# A minibinder for an Abi-like protein from Gammaproteobacteria

Target sequence: MTHPSIDLTNVALSLSETRLKTFQDYYGHPYCINSAMSLYGWNGQVSSAFMLPLHICEVIVRNAVHQVLTKTYGENWPWSEAFERSLPANGRYSPRRDLISARQRQTTTGKVIPELKFVFWQKMFTSRHKTRLWDAEILNTFPNGTAQLTAEQLLLNIYKSLESIRLIRNRIAHHEHLINRNLYDDYSNIVQLISYRCTDSVNWLKSIEQLSPLLSNKPNRQNIMRPLISGCHYQPVHRQIN

Starting binder: MSERERALEAFLRGLAKMFEKYIQDSDNEENIREVSELYDAYLKAMEGKLSLEEFAERYEKLKKKLEAQA

Folding the sequences together gives this model.
Amino acid sequence: MTHPSIDLTNVALSLSETRLKTFQDYYGHPYCINSAMSLYGWNGQVSSAFMLPLHICEVIVRNAVHQVLTKTYGENWPWSEAFERSLPANGRYSPRRDLISARQRQTTTGKVIPELKFVFWQKMFTSRHKTRLWDAEILNTFPNGTAQLTAEQLLLNIYKSLESIRLIRNRIAHHEHLINRNLYDDYSNIVQLISYRCTDSVNWLKSIEQLSPLLSNKPNRQNIMRPLISGCHYQPVHRQIN
Amino acid sequence: MSERERALEAFLRGLAKMFEKYIQDSDNEENIREVSELYDAYLKAMEGKLSLEEFAERYEKLKKKLEAQA
């Protein structure tokens, strides 16, 4: 059985000149389509592999907030007048308006929760909610975060971590490249946030995620940009030097 | 409570106010990045990896920059 050859020029034409130019320019050597396509493919694989860590983190954080809101305002917290008044009404994004919109089409808390935006859950970790929610609950809700942090520091650190997570999540959702980010820091931030609540979930995630191997195998310029002078041959074989 | 501990507590309160004003109710990505980096420096100062004097200089520099935006 014969495998068809792949014409990378046709692949590049079908994708977009503008999109590929970023990847061509990354190594400062634009004539190597193999390098651009390798990096483009790797970026796509990394973007896909981030989705599992991001999903697990978002679910864990959402469930943590849901638990605290249930304890504070009851099982029907989306319809609590006290909770609604605790939310800011103004600004370009308003958690109060998001809540009101999400609940008006739903009859149960479980159906409201998935309608709320990521930023809704993030803004629950603001100083506005410190006294009523987090002074009593943050150490119980995130029991592994306090070994080196006070409750107030943990609240600020969670908000900061969620902001970083929101930014990379949005880049992936909009098909924006990740190649200029410190992706190890992005992953480490996700893992750390999960660990504040559940170290078993971290260990489970590490046993099934595909991101770490991809990050260690980022295409690099030196492995692709070494042609032989006479009888130039492209060799994708990795050279092992001990 | 030592003078260092009192200073660190005061800086934490100031950082919480910066988060409220410049991250939590704002979409300004440069402000978000800079306040986040200042908080990282605060954690290093707590651990003794950055002097309190150097942290205080960074804190005041960013505070002035942010206030000038108003």
């Amino acid at each position: 059985m014969t495998h068809p050859s792949i014409d990378l020029t046709n692949v590049a034409l079908s994708l977009s000149e503008t999109r590929l130019k970023t990847f061509q320019d990354y190594y400062g050597h634009p004539y190597c389509i193999n390098s651009a396509m390798s990096l483009y493919g790797w970026n796509g694989q990394v973007s896909s592999a981030f989705m599992l860590p991001l999903h697990i983190c978002e679910v864990i954080v959402r469930n943590a907030v849901h638990q605290v809101l249930t304890k504070t305002y009851g099982e029907n917290w989306p319809w609590s007048e006290a909770f609604e008044r605790s939310l800011p009404a103004n600004g370009r994004y308003s958690p109060r308006r998001d809540l009101i919109s999400a609940r008006q089409r739903q009859t149960t808390t479980g159906k409201v929760i998935p309608e709320l935006k990521f930023v809704f859950w993030q803004k629950m970790f603001t100083s506005r909610h410190k006294t009523r929610l987090w002074d009593a609950e943050i150490l119980n809700t995130f029991p592994n975060g306090t070994a080196q942090l006070t409750a107030e520091q943990l609240l600020l650190n969670i908000y900061k971590s969620l902001e970083s997570i929101r930014l990379i999540r949005n880049r992936i959702a909009h098909h924006e490249h990740l190649i200029n980010r410190n992706l190890y820091d992005d992953y480490s931030n996700i893992v750390q946030l999960i660990s504040y609540r559940c170290t078993d979930s971290v260990n489970w995630l590490k046993s099934i995620e595909q991101l770490s191997p991809l990050l260690s195998n980022k295409p690099n310029r030196q492995n692709i940009m070494r042609p032989l002078i006479s009888g130039c041959h492209y060799q994708p074989v990795h050279r092992q030097i001990n | 409570m030592s003078e260092r501990e009192r200073a660190l507590e005061a800086f934490l309160r100031g950082l919480a106010k910066m988060f409220e004003k410049y991250i939590q109710d704002s979409d300004n990505e440069e402000n978000i990045r800079e306040v986040s980096e200042l908080y990282d420096a605060y954690l290093k100062a707590m651990e003794g990896k950055l002097s309190l004097e150097e942290f205080a200089e960074r804190y005041e520099k960013l505070k002035k920059k942010l206030e000038a935006q108003a």

Nothing here was measured in a lab; every structure and every effect was a computer prediction.

## The binder's two helices and connecting loop

Step 1 changed the binder's Leu12 to Phe, Gln24 to Glu and Glu29 to Asp. Leu12 had rested against target Glu152 and Gln153, and Glu29 had grazed target Leu167. Gln24 had lain against target Thr126 and Tyr159, with a backbone hydrogen bond to Lys123. The variant came out ahead in the prediction and became the current lead. Phe12 also reached target Leu156, while Glu24 traded target Tyr159 for hydrogen bonds to the side chain and backbone of Ser127. Asp29 formed a salt bridge with target Arg166, despite the like charge of Glu163 nearby. Any of these could have contributed.

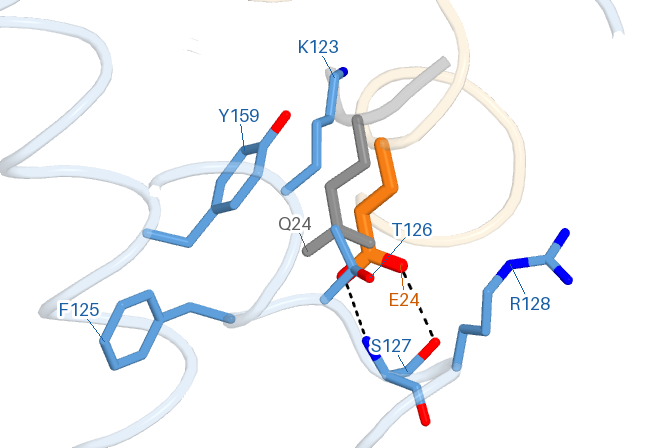
Gln24 to Glu, with the old side chain gray, the new one orange, and target residues including Lys123, Thr126 and Ser127 blue. The close-ups each come from a single predicted structure, whose polar contacts are dashed; the text goes by what most predictions agree on, which may be fewer bonds.

In step 2, the binder replacements were Ser26 to Ile in the loop and Met46 to Ile in helix 2. Ser26 had only brushed target Lys123, and Met46 target Gln148 and Gln153. Predicted affinity fell sharply, and the current lead stayed. The variant could not be placed reliably on the target. Such light contacts did not explain this, though β-branched isoleucine may have strained the loop or the helix.

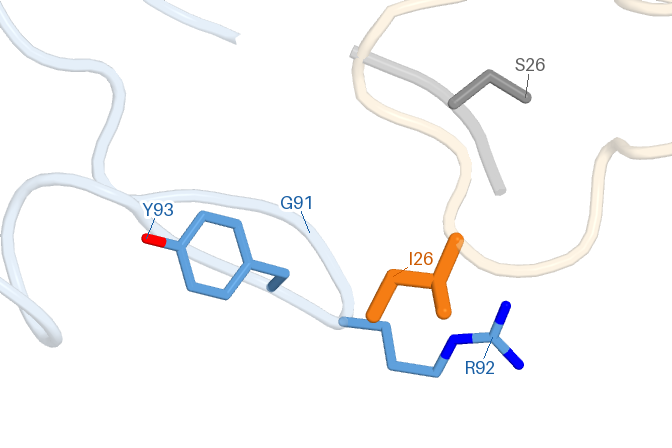
Ser26 to Ile, overlaid on the earlier pose, near target Gly91, Arg92 and Tyr93.

Step 3 combined the binder's Phe19 to Met, Ile23 to Val and Ser26 to Phe. Phe19 had nestled against target Leu156, Tyr159 and Lys160, Ile23 against Tyr159, and Ser26 lightly against Lys123. The set was predicted to destabilize the complex severely and was dropped. No dependable binding position emerged. Losing an aromatic ring and shortening its neighbor may have loosened the hydrophobic contact, but bulk at position 26 was also a suspect.

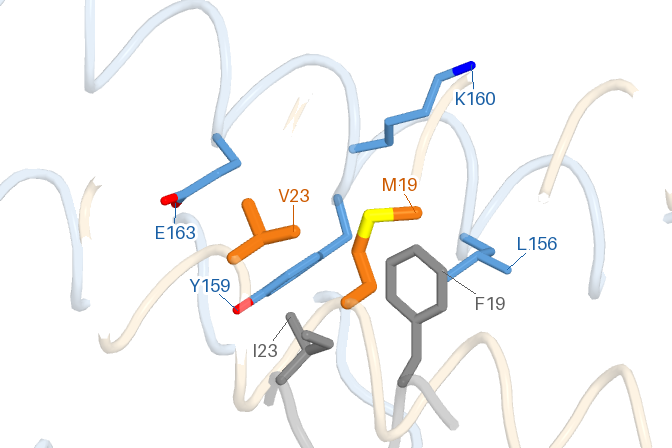
Phe19 to Met and Ile23 to Val beside target Leu156, Tyr159, Lys160 and Glu163.

Step 4 tried Asp27 to Glu, at a binder loop residue that lay against target Arg92 and formed a salt bridge with it. Predicted affinity held about level, so Asp27 stayed. Glutamate made both contacts too, suggesting that the flexible arginine could accommodate either length of acid.

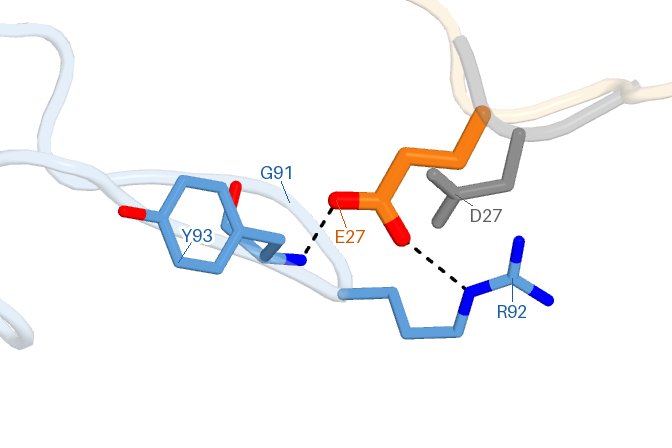
Asp27 to Glu near target Gly91, Arg92 and Tyr93.

## Around target Glu163, Ser127 and Glu152

The binder's Ile32, in helix 2, leaned on target Glu163, and step 5 changed Ile32 to Val. The two designs were roughly tied in the prediction, leaving the current lead in place. Valine still reached target Glu163, so the extra carbon seemed to add little.

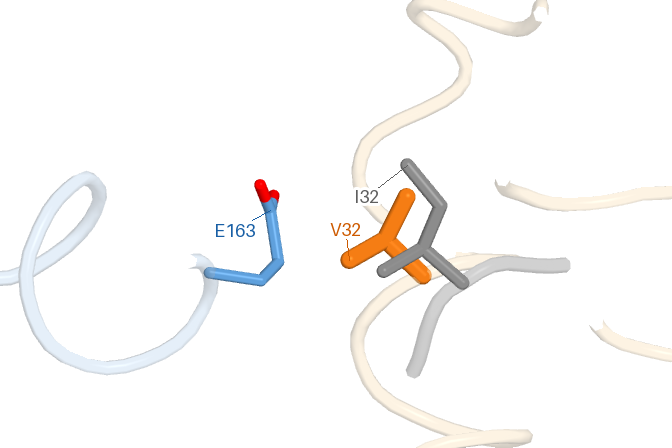
Ile32 to Val beside target Glu163.

Step 6 replaced the binder's Glu24 with Met. The glutamate had touched target Thr126 and hydrogen-bonded to Ser127 and, through its backbone, to Lys123. This replacement came out behind in the prediction and was not kept. Methionine lay against target Thr126 and Tyr159 but made none of those hydrogen bonds. Nonpolar contact apparently could not substitute for them at this polar target loop.

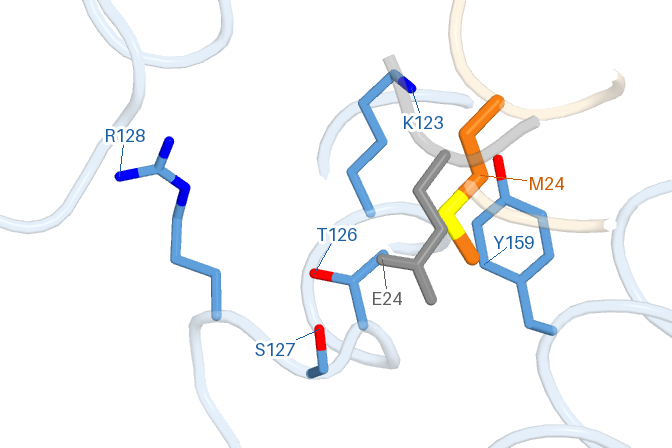
Glu24 to Met among target Lys123, Thr126, Ser127, Arg128 and Tyr159.

Step 7 brought together the binder's Arg13 to Lys, Phe19 to Met and Asp25 to Asn. Arg13 had formed a salt bridge with target Glu152, Phe19 had covered target Leu156, Tyr159 and Lys160, and Asp25 had skimmed target Pro88, Lys123 and Arg128. Predicted affinity dropped steeply, and the current lead was retained. The variant's placement was too uncertain to read contacts. Met19 recurred from step 3, hinting that the ring mattered, although neither step isolated it.

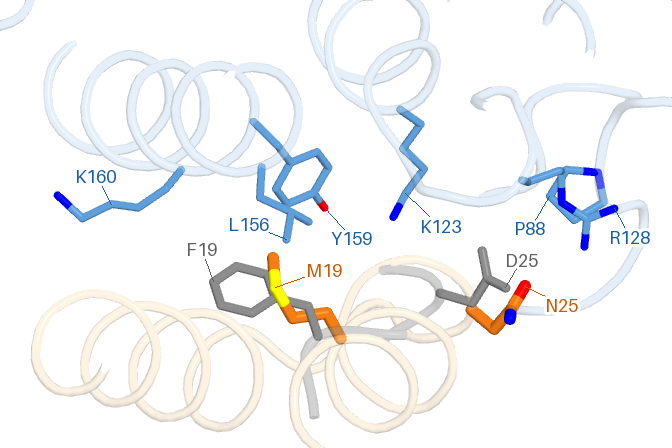
Phe19 to Met and Asp25 to Asn, with target Lys123, Arg128, Leu156 and Tyr159 among those drawn.

Step 8 changed Ala16 to Gln in binder helix 1, where the alanine had made only glancing contact with target Leu156. The replacement was predicted to stabilize the complex, and this variant became the current lead. Glutamine, which suits helices well, extended to target Glu152 as well as Leu156. Both contacts were faint and did not clearly account for the gain.

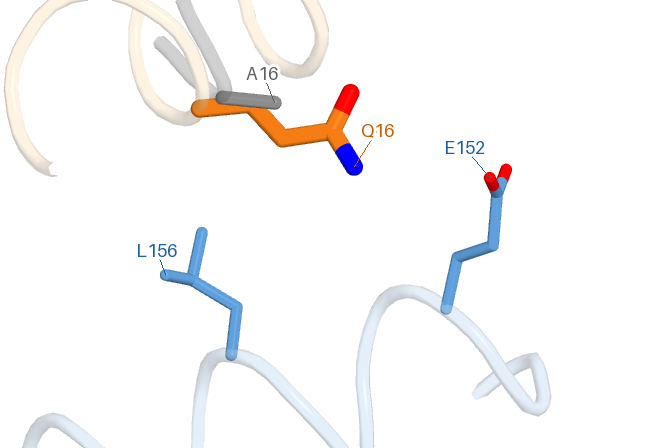
Ala16 to Gln near target Glu152 and Leu156.

## The loop and the charged contacts

Step 9 paired the binder's Asp27 to Asn with Met46 to Leu. Asp27 had held the salt bridge to target Arg92, and Met46 had rested on target Gln153. Predicted affinity fell, so neither was adopted. Asn27 merely brushed target Arg92, and Leu46 did the same with target Gln148 and Gln153. Binder Glu24 also lost its bonds to target Ser127, though binder Asp25 gained a salt bridge with target Lys123. Removing a charge may have shifted the loop, but the effect of Leu46 could not be separated.

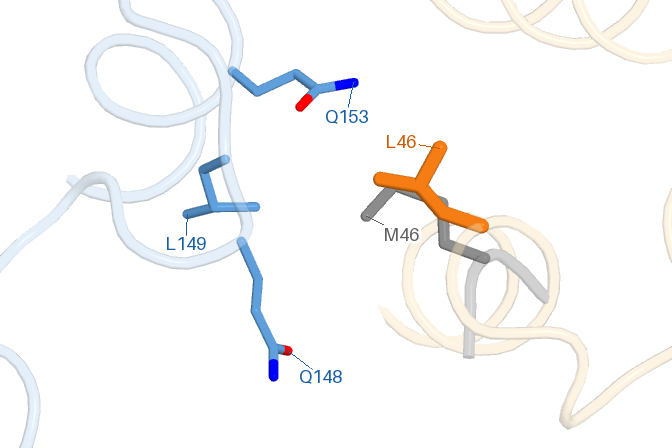
Met46 to Leu near target Gln148, Leu149 and Gln153.

In step 10, the binder's Arg13 went to Lys, Asp27 to Glu and Asp40 to Pro. The old residues had formed salt bridges with target Glu152, Arg92 and Lys160, respectively. The variant finished far behind in the prediction, without a trustworthy pose, and was discarded. Glu27 alone had been tolerated in step 4. Proline was the likeliest cause, since it removed a charge and tends to break helices, though Lys13 was never tested alone.

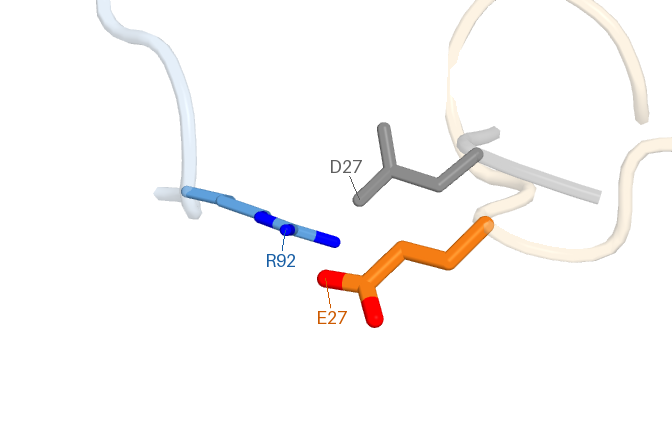
Asp27 to Glu, overlaid on the earlier pose, beside target Arg92.

Step 11 made three binder replacements: Phe12 to Val, Phe19 to Gln and Ser36 to Ala. Phe12 had contacted target Glu152, Gln153 and Leu156, Phe19 target Leu156, Tyr159 and Lys160, and Ser36 target Lys160. Together they were predicted to destabilize the complex greatly, and the current lead stood. No convincing arrangement of the chains was found. Removing both rings probably stripped away much of the nonpolar surface facing the target helix.

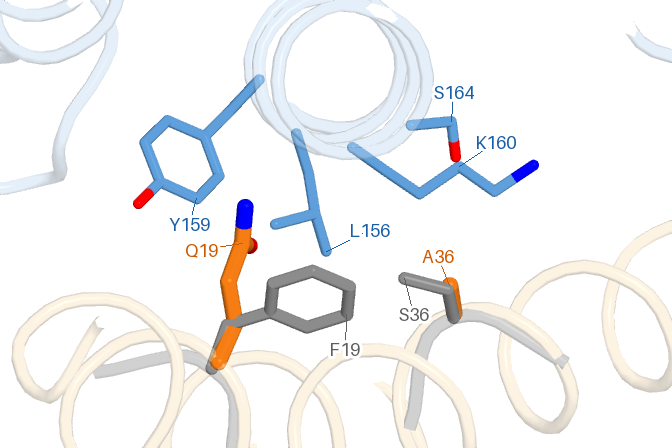
Phe19 to Gln and Ser36 to Ala, overlaid on the earlier pose, near target Leu156, Tyr159, Lys160 and Ser164.

Step 12 changed the binder's Glu24 to Gln, its starting identity. Glu24 had been touching target Thr126 and Tyr159 and hydrogen-bonding to Lys123 and Ser127. Predicted affinity declined, and glutamate stayed. Glutamine kept every contact except the bonds to target Ser127. Because the two side chains are similar in size, this pointed to the carboxylate, a strong hydrogen-bond acceptor, and agreed with the methionine result.

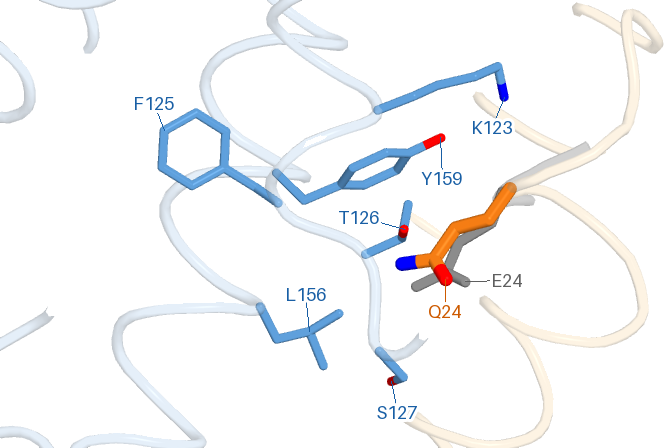
Glu24 to Gln, with target Lys123, Thr126, Ser127 and Tyr159 among those drawn.

## Along the target helix from Gln153 to Arg166

Step 13 changed Val35 to Phe and Tyr39 to Phe in binder helix 2. Val35 had no consistent target contact. Tyr39 had lain across target Leu156, Asn157 and Lys160 and hydrogen-bonded to the backbone of Gln153. Predicted affinity rose substantially, making this the current lead. Phe35 reached target Leu156, and Phe39 kept the tyrosine's packing without its hydrogen bond. In the binder loop, Asp25 gained a salt bridge with target Arg128 and Asp27 a backbone hydrogen bond to target Arg92. Other contacts shifted, with binder Phe12 leaving target Leu156 and binder Phe19 trading target Lys160 for Thr126. Better burial of the target leucine was a plausible reason, but neither replacement could be credited alone.

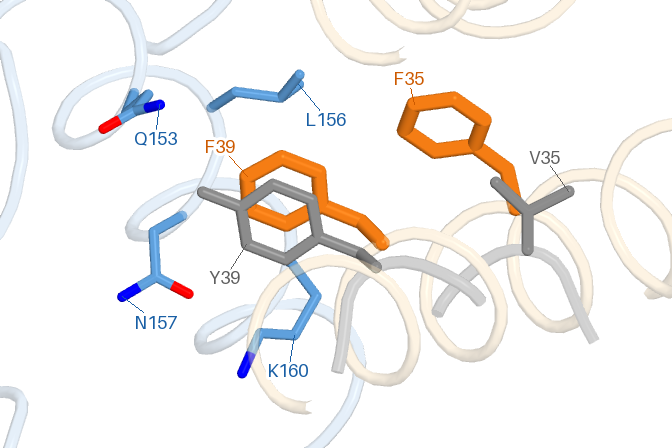
Tyr39 to Phe and Val35 to Phe facing target Gln153, Leu156, Asn157 and Lys160.

Step 14 combined the binder's Phe12 to Met, Asp25 to Glu and Leu43 to Val. Phe12 had sat on target Glu152 and Gln153, Asp25 had paired with target Arg128, and Leu43 had grazed target Leu149, Asn157 and Lys160. The variant came out well behind in the prediction and was set aside. Glu25 kept the salt bridge, but Met12 touched only target Gln153, Val43 lost steady contact, and binder Arg33 left target Leu167. Thinner packing may have been responsible.

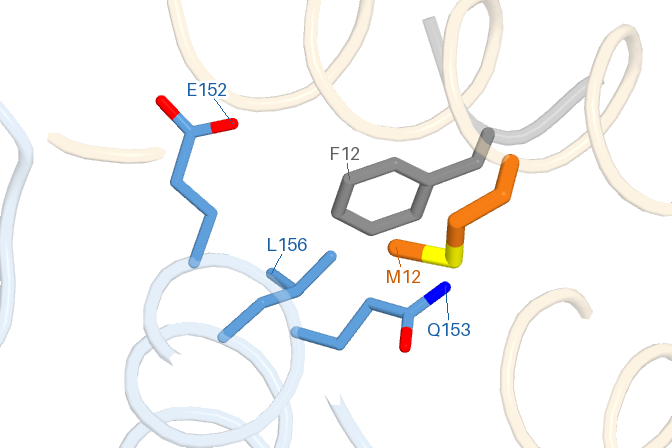
Phe12 to Met near target Glu152, Gln153 and Leu156.

For step 15, the binder's Ile23 went to Ala, Asp25 to Asn and Tyr42 to Lys. Asp25 had the salt bridge with target Arg128, while Ile23 and Tyr42 only skimmed target Tyr159 and Gln153, respectively. A large drop in predicted affinity left the current lead unchanged. The binder had no reliable position. The missing charge could have mattered, as could weaker packing within the binder itself.

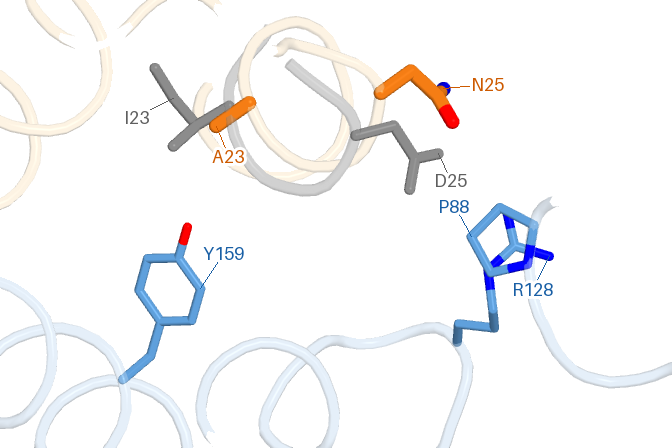
Asp25 to Asn and Ile23 to Ala, overlaid on the earlier pose, near target Pro88, Arg128 and Tyr159.

Step 16 tried the binder's Glu20 to Asp, Ile23 to Lys and Leu43 to Ala. Glu20 had rested on target Ser127. Ile23 had lightly touched target Tyr159, and Leu43 target Leu149, Asn157 and Lys160. These replacements were predicted to destabilize the complex heavily and were not kept. The pose was again unresolved. Ile23 and Leu43 may have supported the binder's fold more than their sparse target contacts suggested.

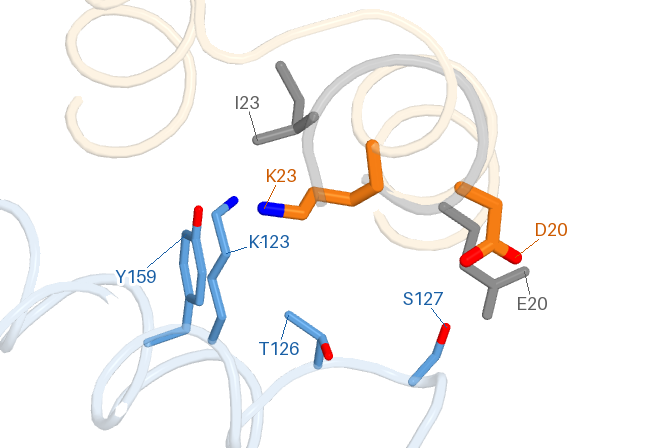
Ile23 to Lys and Glu20 to Asp, overlaid on the earlier pose, near target Lys123, Thr126, Ser127 and Tyr159.

Step 17 changed the binder's Phe12 to Thr, Asp29 to Gln and Phe39 to Met. Phe12 had contacted target Glu152 and Gln153, Asp29 had formed a salt bridge with target Arg166, and Phe39 had spanned target Leu156, Asn157 and Lys160. Predicted affinity fell a long way, and the current lead remained. Thr12 added a hydrogen bond to target Gln153, but Gln29 made only a hydrogen bond to target Arg166, and Met39 missed target Asn157. Binder Phe35 also came off target Leu156. New polar contacts apparently could not make up for two rings and a charge pair.

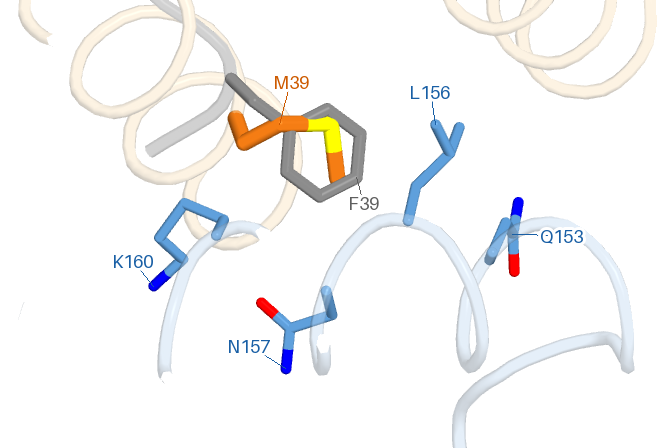
Phe39 to Met facing target Gln153, Leu156, Asn157 and Lys160.

Step 18 tested the binder's Ser36 to Ala, where serine had lain against target Glu163. Predicted affinity was essentially unchanged, and Ser36 stayed. Alanine only brushed target Lys160 and Glu163, so the hydroxyl seemed dispensable. This also suggested that the phenylalanine replacements had driven the loss in step 11.

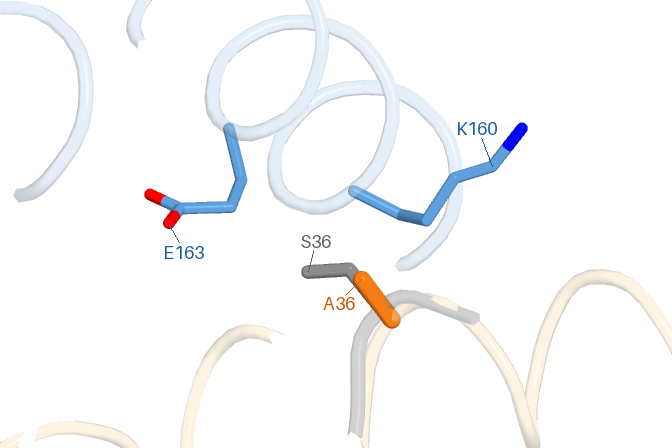
Ser36 to Ala near target Lys160 and Glu163.

## The whole interface

The best design came from step 13 and carried Phe12, Gln16, Glu24, Asp29, Phe35 and Phe39 as its replacements. It was far ahead of the start in the prediction, with a confidently modelled interface.

Final binder: MSERERALEAFFRGLQKMFEKYIEDSDNDENIREFSELFDAYLKAMEGKLSLEEFAERYEKLKKKLEAQA

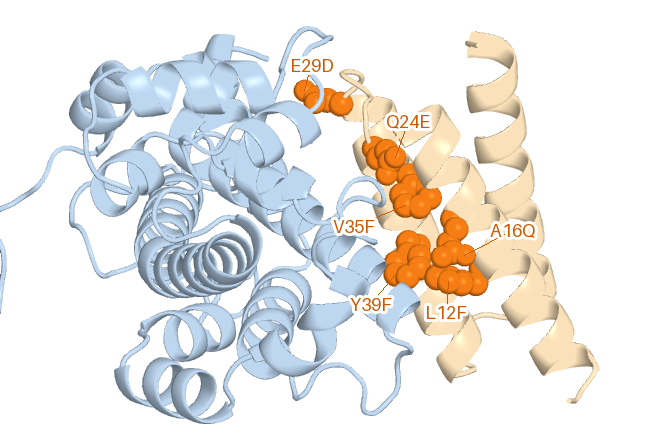
The final complex, with the target pale blue, the binder pale orange and side chains differing from the start as orange spheres.

The predictions favored aromatic packing along the target helix, with binder Phe19, Phe35 and Phe39 around target Leu156 and binder Phe12 on target Glu152 and Gln153. Around these, they favored acidic binder residues: Glu24 at target Ser127, Asp25 at Arg128, Asp or Glu at position 27 by Arg92, Asp29 at Arg166 and Asp40 at Lys160. Single replacements supported Glu24 and Gln16 directly and showed tolerance for Val32 and Ala36. The other preferences rested largely on combined changes.

The predictions disfavored neutral side chains at binder position 24. They also disfavored variants that gave up the phenylalanines, neutralized the other acids, replaced Ile23 or Leu43, put bulky hydrophobic residues at position 26 or placed proline in helix 2.